Mutating a nanobody against Theileria peptidyl-tRNA hydrolase

The surface this nanobody covers on Theileria peptidyl-tRNA hydrolase is built from helices, neighboring strands and short stretches of loop. It mixes exposed leucines with histidines, threonines and charged side chains.

Target sequence: MESEFVDLTQYVILREDLQTDGKPWPRGALIAQACHACISVNSLYNSDEGVIKYTSFENLPNLRTVVLSVENESSLLDYHKVLTNNLIKSHLFTEKPENIVTCLATVPIDKRKVGSLLKKLKTFK

Starting nanobody: EVQLVESGGGVVQPGGSLRLSCVASRIDFRRSDWAWYRQTPGNQRDWLATISNDGLEVYADSVKGRFTVSRDNAKNTVYLQMNSLRPEDTALYYCRDLVRDYWGQGTLVTVSS

This is the structural model for those sequences.
Amino acid sequence: MESEFVDLTQYVILREDLQTDGKPWPRGALIAQACHACISVNSLYNSDEGVIKYTSFENLPNLRTVVLSVENESSLLDYHKVLTNNLIKSHLFTEKPENIVTCLATVPIDKRKVGSLLKKLKTFK
Amino acid sequence: EVQLVESGGGVVQPGGSLRLSCVASRIDFRRSDWAWYRQTPGNQRDWLATISNDGLEVYADSVKGRFTVSRDNAKNTVYLQMNSLRPEDTALYYCRDLVRDYWGQGTLVTVSS
Repeated sequence: MESEFVDLTQYVILREDLQTDGKPWPRGALIAQACHACISVNSLYNSDEGVIKYTSFENLPNLRTVVLSVENESSLLDYHKVLTNNLIKSHLFTEKPENIVTCLATVPIDKRKVGSLLKKLKTFK
Repeated sequence: EVQLVESGGGVVQPGGSLRLSCVASRIDFRRSDWAWYRQTPGNQRDWLATISNDGLEVYADSVKGRFTVSRDNAKNTVYLQMNSLRPEDTALYYCRDLVRDYWGQGTLVTVSS
């Protein structure tokens, strides 16, 4: 069977409502959440073929991460349900010491496998 | 070979409780996220709960407040405590290793008067 070239994309879904004492988290803290989620999912799924290819030396010039937004924790967990029911590997990241789930990241994956599942989500701004 | 063995299913009255266990063998249990699903005849498996490698518990709305997922890394076991059971909870219950995509054989729960 002929192999097909596949552009791998890693998706992050990040909550828009993160705040402490009524103040939204600063942009740097939000960026750190996305980083933590991507590192965590790649480490946890380190035997996944997509993770191996995506993180290989030859793929470093071709990294692509898409950060999408959801309104709150309930919406994030709805997408966790959608992804797990459709056998898309992902990991929910929990920020310590606050013990709140902030985001999830998928393994690097062909966007054609997730496109319809995440189509309604907008990029995080 | 890797095996996931669920147990603890049975027949229970509405309002009753059951504790399901899933014992994993020949696998790095602690390096995984674990999930419970259930399935009724003619339907797809439905996600119920996930417990992450660091202990985060998340639940489907249909079971939140009634079911509790937990894990014991020393015993390579994930649990589902089911309280306030209803007839609609009748199903075949499966555990799943989310990282490696292994499934158990299922354990049957029947809730009837």

All structures and changes in binding here come from computation, not experiment. Residues are numbered sequentially along each chain, not by an antibody scheme. Each round mutates the parent sequence, the best nanobody so far, whose three binding loops are called CDR1, CDR2 and CDR3.

Problem 1: Asp33 in CDR1 hydrogen-bonds to target His91. What does Asp33 to Glu do?

Solution: It scores far above the start and becomes the parent sequence. Glu33 keeps that bond, adds one to target Tyr45 and rests against target Leu44, probably thanks to its extra carbon of reach. Binder Asp101 also gains a salt bridge to target Lys89.

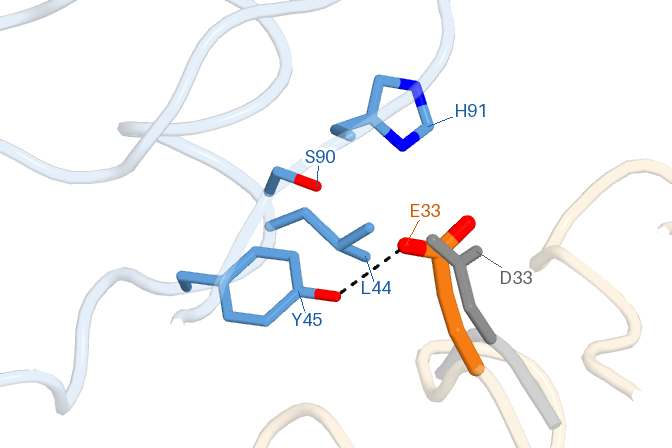
Asp33 to Glu, with the old side chain gray, the new one orange, and target Leu44, Tyr45, Ser90 and His91 blue. Throughout, dashed lines are the polar contacts of just the one model drawn; the discussion ignores those that don't recur across predictions.

Problem 2: Asp54 in CDR2 grazes target Lys96. How does Asp54 to Tyr fare?

Solution: The variant scores far below the parent sequence. The tyrosine finds no lasting contact, and removing a negative charge near the lysine may contribute.

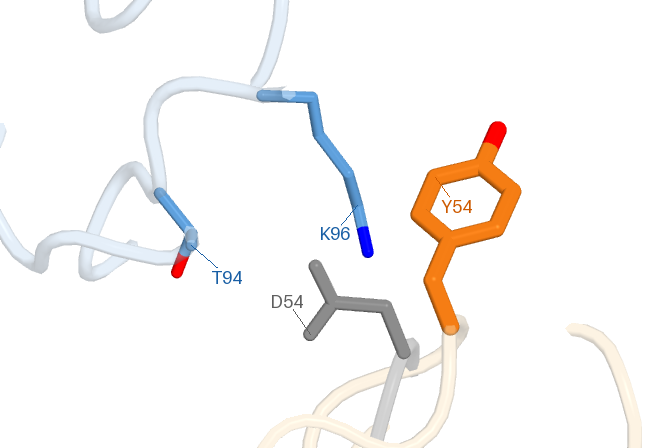
Asp54 to Tyr, with target Thr94 and Lys96.

Problem 3: Glu33 contacts target Leu44, Tyr45 and His91, while Leu98 in CDR3 brushes target Tyr45, Thr84 and Lys89. What about Glu33 to Asp with Leu98 to Val?

Solution: This pair scores far below the parent sequence, and the complex cannot be modelled reliably. Undoing round 1 is a likely cause, though the valine's share is unknown.

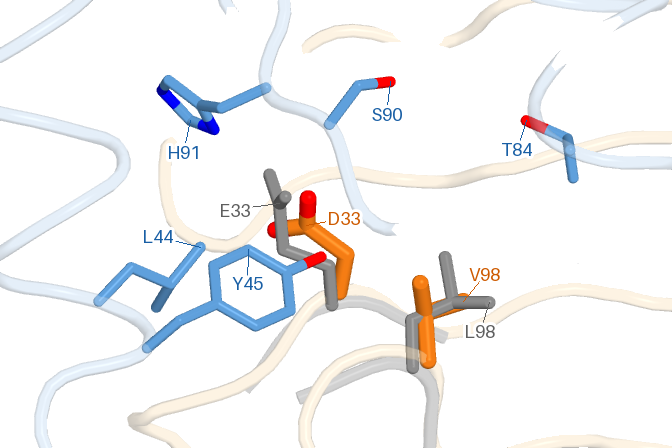
Glu33 to Asp and Leu98 to Val, with target Leu44, Tyr45, Thr84 and His91.

Problem 4: Arg30 in CDR1 has no stable contact with the target. Does Arg30 to Ser matter?

Solution: It scores about level with the parent sequence and is not kept. Serine makes no stable contact either, which suggests this position lies outside the interface.

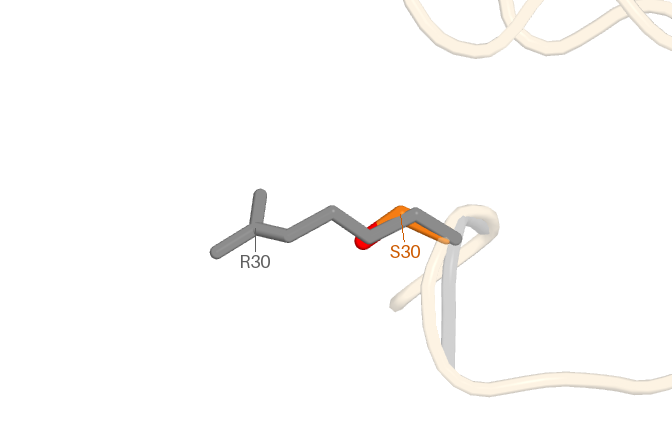
Arg30 to Ser, with no target residue near enough to draw.

Problem 5: Val58 in CDR2 sits against target Leu77 and Leu92, and binder Leu98 makes only light contact. What follows from Val58 to Thr with Leu98 to Trp?

Solution: Together they score far below the parent sequence. Trp98 hydrogen-bonds to target Tyr45 and lies against target Leu87 and Lys89, while Thr58 shifts to target His80. However, binder Tyr37, Trp47 and Thr50 lose their hydrogen bonds to target Thr84, Asn85 and His80, so the new contacts seem to displace established ones.

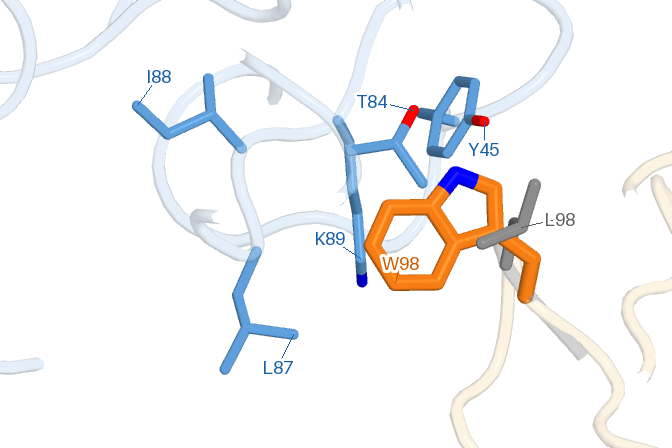
Leu98 to Trp, with target Tyr45, Thr84, Leu87 and Lys89.

Problem 6: Asp101 in CDR3 forms a salt bridge with target Lys89. What happens with Asp101 to Tyr?

Solution: The mutant scores far below the parent sequence and has no dependable predicted placement. The lost charge or the ring's bulk could be responsible.

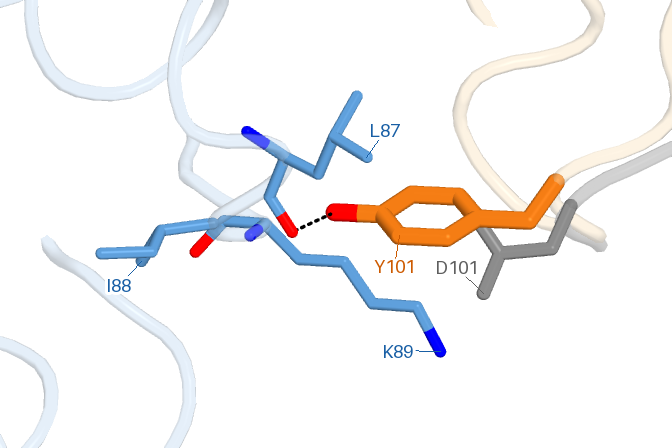
Asp101 to Tyr, with target Leu87, Ile88 and Lys89.

Problem 7: Glu33 reaches target Leu44, Tyr45 and His91, and Leu56 in CDR2 lies against target Leu92 and Val101. How do Glu33 to Asp and Leu56 to Val perform?

Solution: They score far below the parent sequence. Asp33 retains only the bond to target His91, and Val56 meets target Thr94 instead. The backbone of binder Leu98 gains a bond to target Tyr45, but binder Tyr37 and Trp47 lose their hydrogen bonds. Given round 1, the shorter acid probably explains some of the drop.

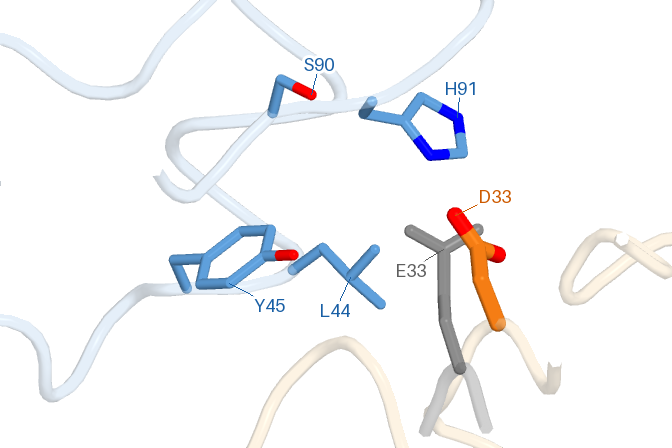
Glu33 to Asp, with target Leu44, Tyr45 and His91.

Problem 8: Leu56 covers target Leu92 and Val101, Leu98 skims the target, and Val99 in CDR3 rests on target Leu44 and Tyr45. What do Leu56 to Thr, Leu98 to Phe and Val99 to Phe do?

Solution: The trio scores far below the parent sequence, with no trustworthy model of the complex. Adjacent rings might crowd CDR3, but no single mutation can be blamed.

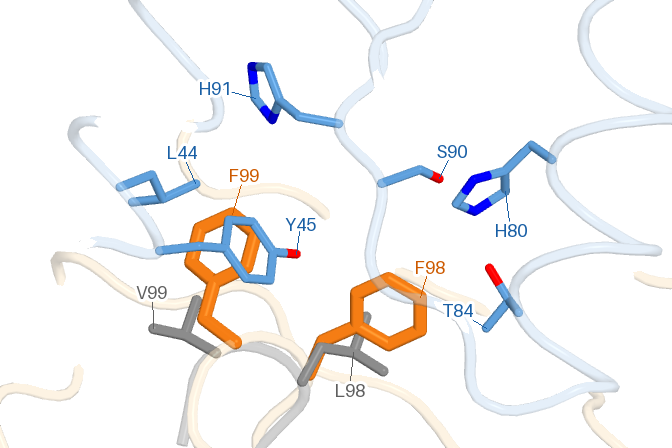
Val99 to Phe and Leu98 to Phe, laid onto the earlier design's pose, with target Leu44, Tyr45, Thr84 and His91.

Problem 9: Val58 contacts target Leu77 and Leu92. What does Val58 to Thr do alone?

Solution: It scores below the parent sequence. Thr58 only grazes the leucines, and binder Thr50 loses its hydrogen bond to target His80. Threonine resembles valine in shape but swaps a methyl for a hydroxyl, which likely suits this greasy patch less well.

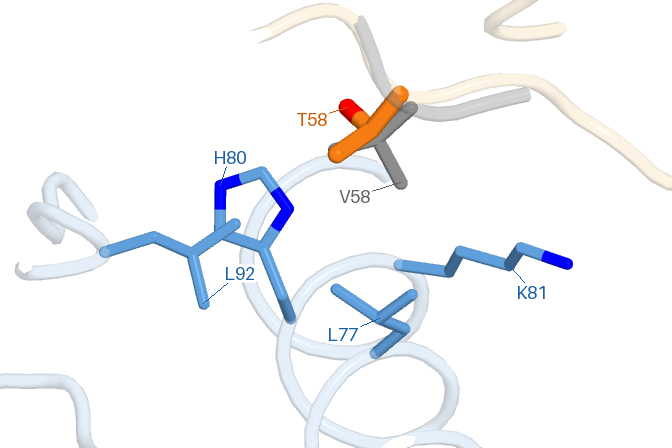
Val58 to Thr, with target Leu77, His80 and Leu92.

Problem 10: Arg31 in CDR1 lightly touches target Ser43, Leu44 and Asn46. How does Arg31 to Phe compare?

Solution: This design scores below the parent sequence. The ring merely brushes target Leu44, and binder Asp101 stays against target Lys89 but loses the salt bridge. The local contacts offer no clear explanation.

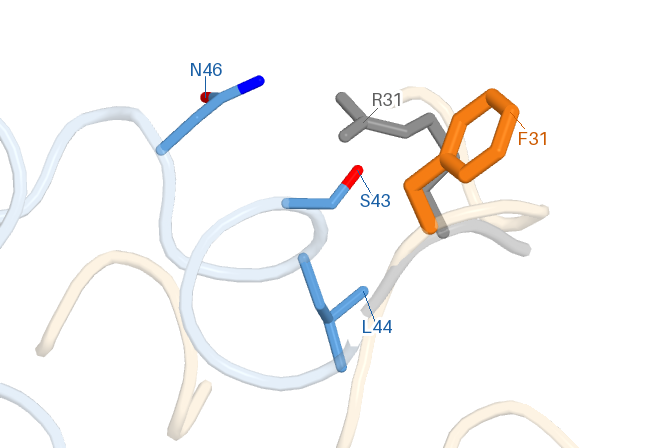
Arg31 to Phe, with target Ser43, Leu44 and Asn46.

Problem 11: Val58 meets target Leu77 and Leu92, its neighbor Tyr59 has no lasting contact, and Asp101 pairs with target Lys89. What comes of Val58 to Ile, Tyr59 to Asp and Asp101 to Pro?

Solution: The combination scores far below the parent sequence and cannot be placed with confidence. Proline may distort CDR3, although the three effects cannot be separated.

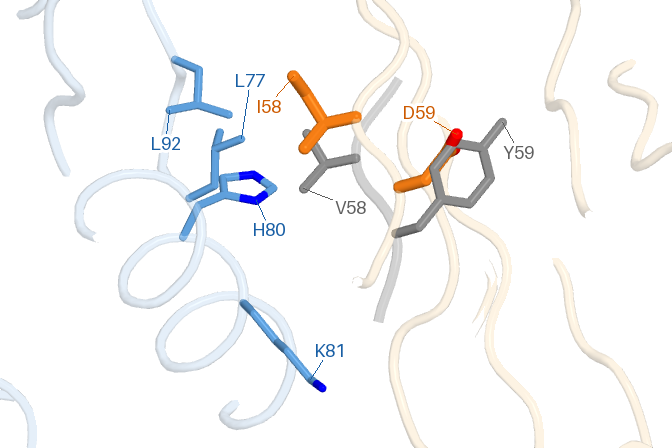
Val58 to Ile and Tyr59 to Asp, with target Leu77, His80, Lys81 and Leu92.

Problem 12: Glu33 hydrogen-bonds to target Tyr45 and His91, while Leu98 skims target Tyr45, Thr84 and Lys89. What about Glu33 to Tyr with Leu98 to Glu?

Solution: The result scores below the parent sequence. Tyr33 touches target Leu44 and bonds to target His91 and the Leu92 backbone, while Glu98 remains marginal. Binder Tyr37, Trp47 and Thr50 lose their hydrogen bonds, and binder Lys64 nears the like-charged target Lys81. Those costs plausibly outweigh the local gains.

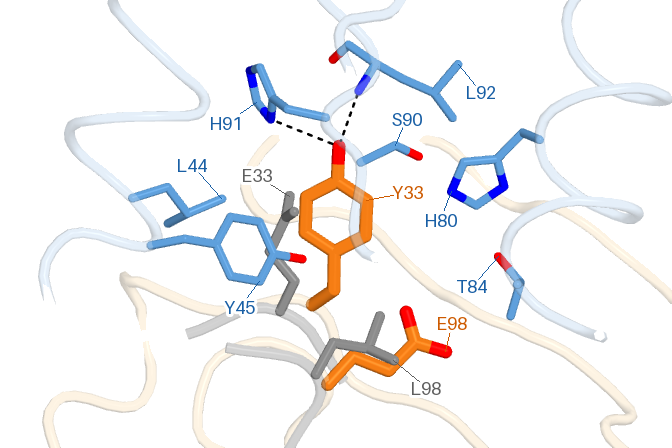
Glu33 to Tyr and Leu98 to Glu, with target Leu44, Tyr45, His91 and Leu92.

Problem 13: Arg30 has no stable contact, Asn53 in CDR2 leans on target Leu44, and Leu56 covers target Leu92 and Val101. How do Arg30 to Ser, Asn53 to Phe and Leu56 to Thr fare?

Solution: They score above the parent sequence, and all three are carried forward. Phe53 lies against target Leu44 and His91, and Thr56 hydrogen-bonds to target Thr94. In the nanobody framework, Asp46 gains a salt bridge to target Lys81 and a hydrogen bond to target Asn85, while Tyr37 moves its bond from the backbone of target Thr84 to its side chain. Glu33 loses its bond to target Tyr45, and Asp101 loses its salt bridge. Since Arg30 to Ser was neutral alone, the gain probably comes from one or both CDR2 mutations.

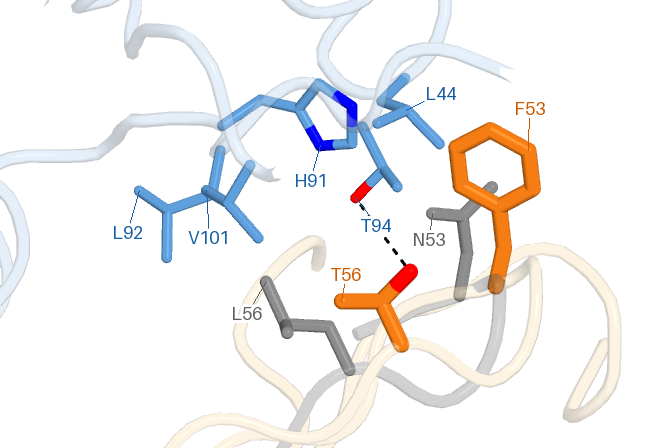
Leu56 to Thr and Asn53 to Phe, with target Leu44, His91, Leu92 and Thr94.

Problem 14: Val58 rests on target Leu77 and Leu92, while Arg96 and Leu98 in CDR3 both graze target Thr84. What results from Val58 to Leu, Arg96 to Gly and Leu98 to Pro?

Solution: This variant scores far below the new parent sequence and yields no reliable complex. Glycine and proline both alter backbone flexibility, so CDR3 may change shape, though the larger residue at 58 could also matter.

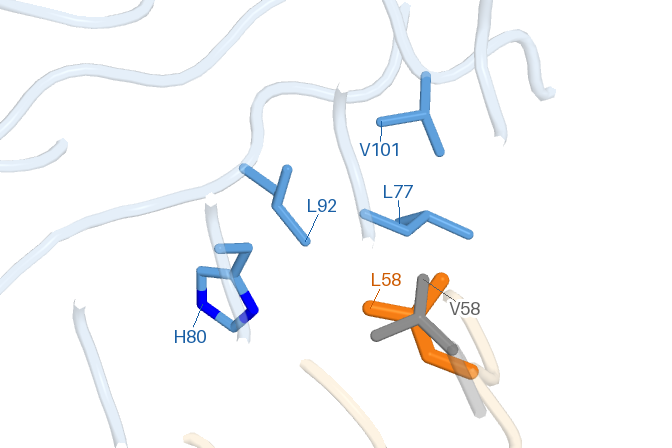
Val58 to Leu, with target Leu77, His80, Leu92 and Val101.

Problem 15: Arg31 now hydrogen-bonds to the backbone of target Ser43, and Ser52 in CDR2 has no lasting contact. What do Arg31 to Pro and Ser52 to Thr do?

Solution: The pair scores above the parent sequence and is kept. Pro31 gives up the bond, Thr52 brushes target Leu92, and binder Thr50 settles against target His80. These small changes hardly explain the gain, but the more constrained residues may steady their loops.

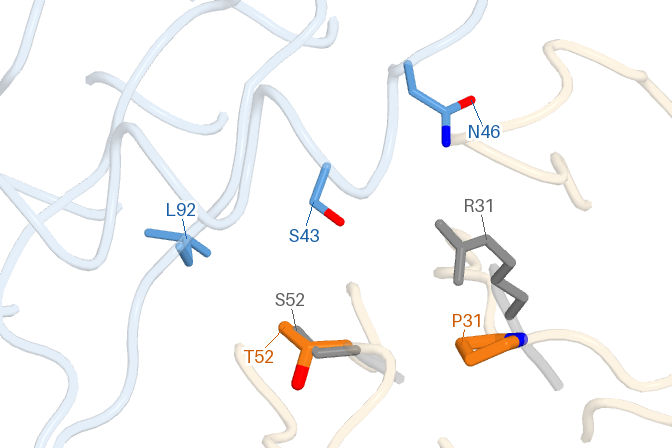
Arg31 to Pro and Ser52 to Thr, with target Ser43, Asn46 and Leu92.

Problem 16: Asp54 skims target Thr94 and Lys96, Thr56 bonds to target Thr94, and Tyr59 grazes target Leu77. What happens with Asp54 to Val, Thr56 to Arg and Tyr59 to Leu?

Solution: The design scores far below the parent sequence, and its placement is uncertain. Removing an acid and adding a positive charge near target Lys96 may be unfavorable, but no mutation is tested alone.

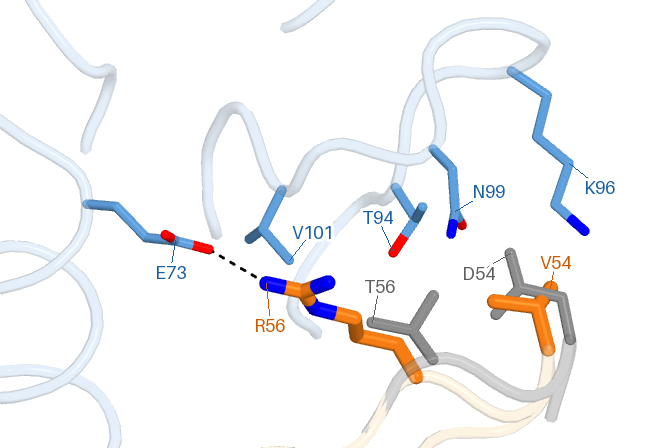
Thr56 to Arg and Asp54 to Val, with target Glu73, Thr94, Lys96 and Val101.

The best design comes from round 15 and scores far above the start, with a confidently predicted interface. It carries Arg30 to Ser, Arg31 to Pro, Asp33 to Glu, Ser52 to Thr, Asn53 to Phe and Leu56 to Thr.

Final nanobody: EVQLVESGGGVVQPGGSLRLSCVASRIDFSPSEWAWYRQTPGNQRDWLATITFDGTEVYADSVKGRFTVSRDNAKNTVYLQMNSLRPEDTALYYCRDLVRDYWGQGTLVTVSS

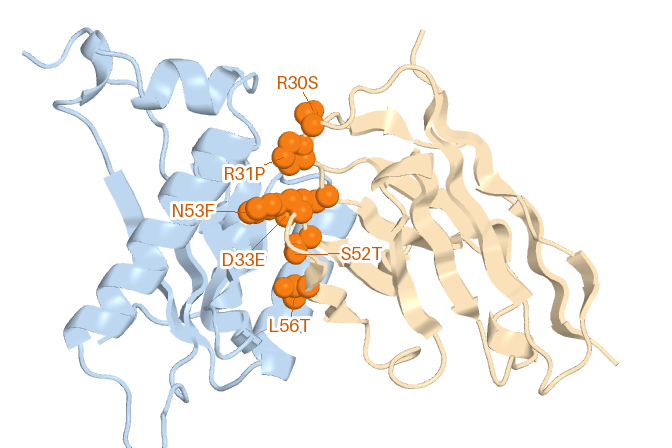
The final complex, with the target pale blue, the binder pale orange and the side chains that differ from the start as orange spheres.

The predictions favor glutamate at binder position 33, facing target His91, and a small hydrophobic side chain at 58, where valine covers target Leu77 and Leu92. They also favor an aromatic ring at 53 together with a small hydroxyl side chain at 56, and Pro31 together with Thr52. Binder Tyr37, Asp46, Trp47 and Thr50 supply packing and polar bonds along the target helix from His80 to Asn85, while Val99 covers target Tyr45.

The predictions disfavor shortening Glu33, making position 58 polar, or trading hydrogen bonds along that helix for new contacts elsewhere. Every variant replacing binder Asp54, Leu98 or Asp101 also scores lower, although Leu98 is never mutated alone.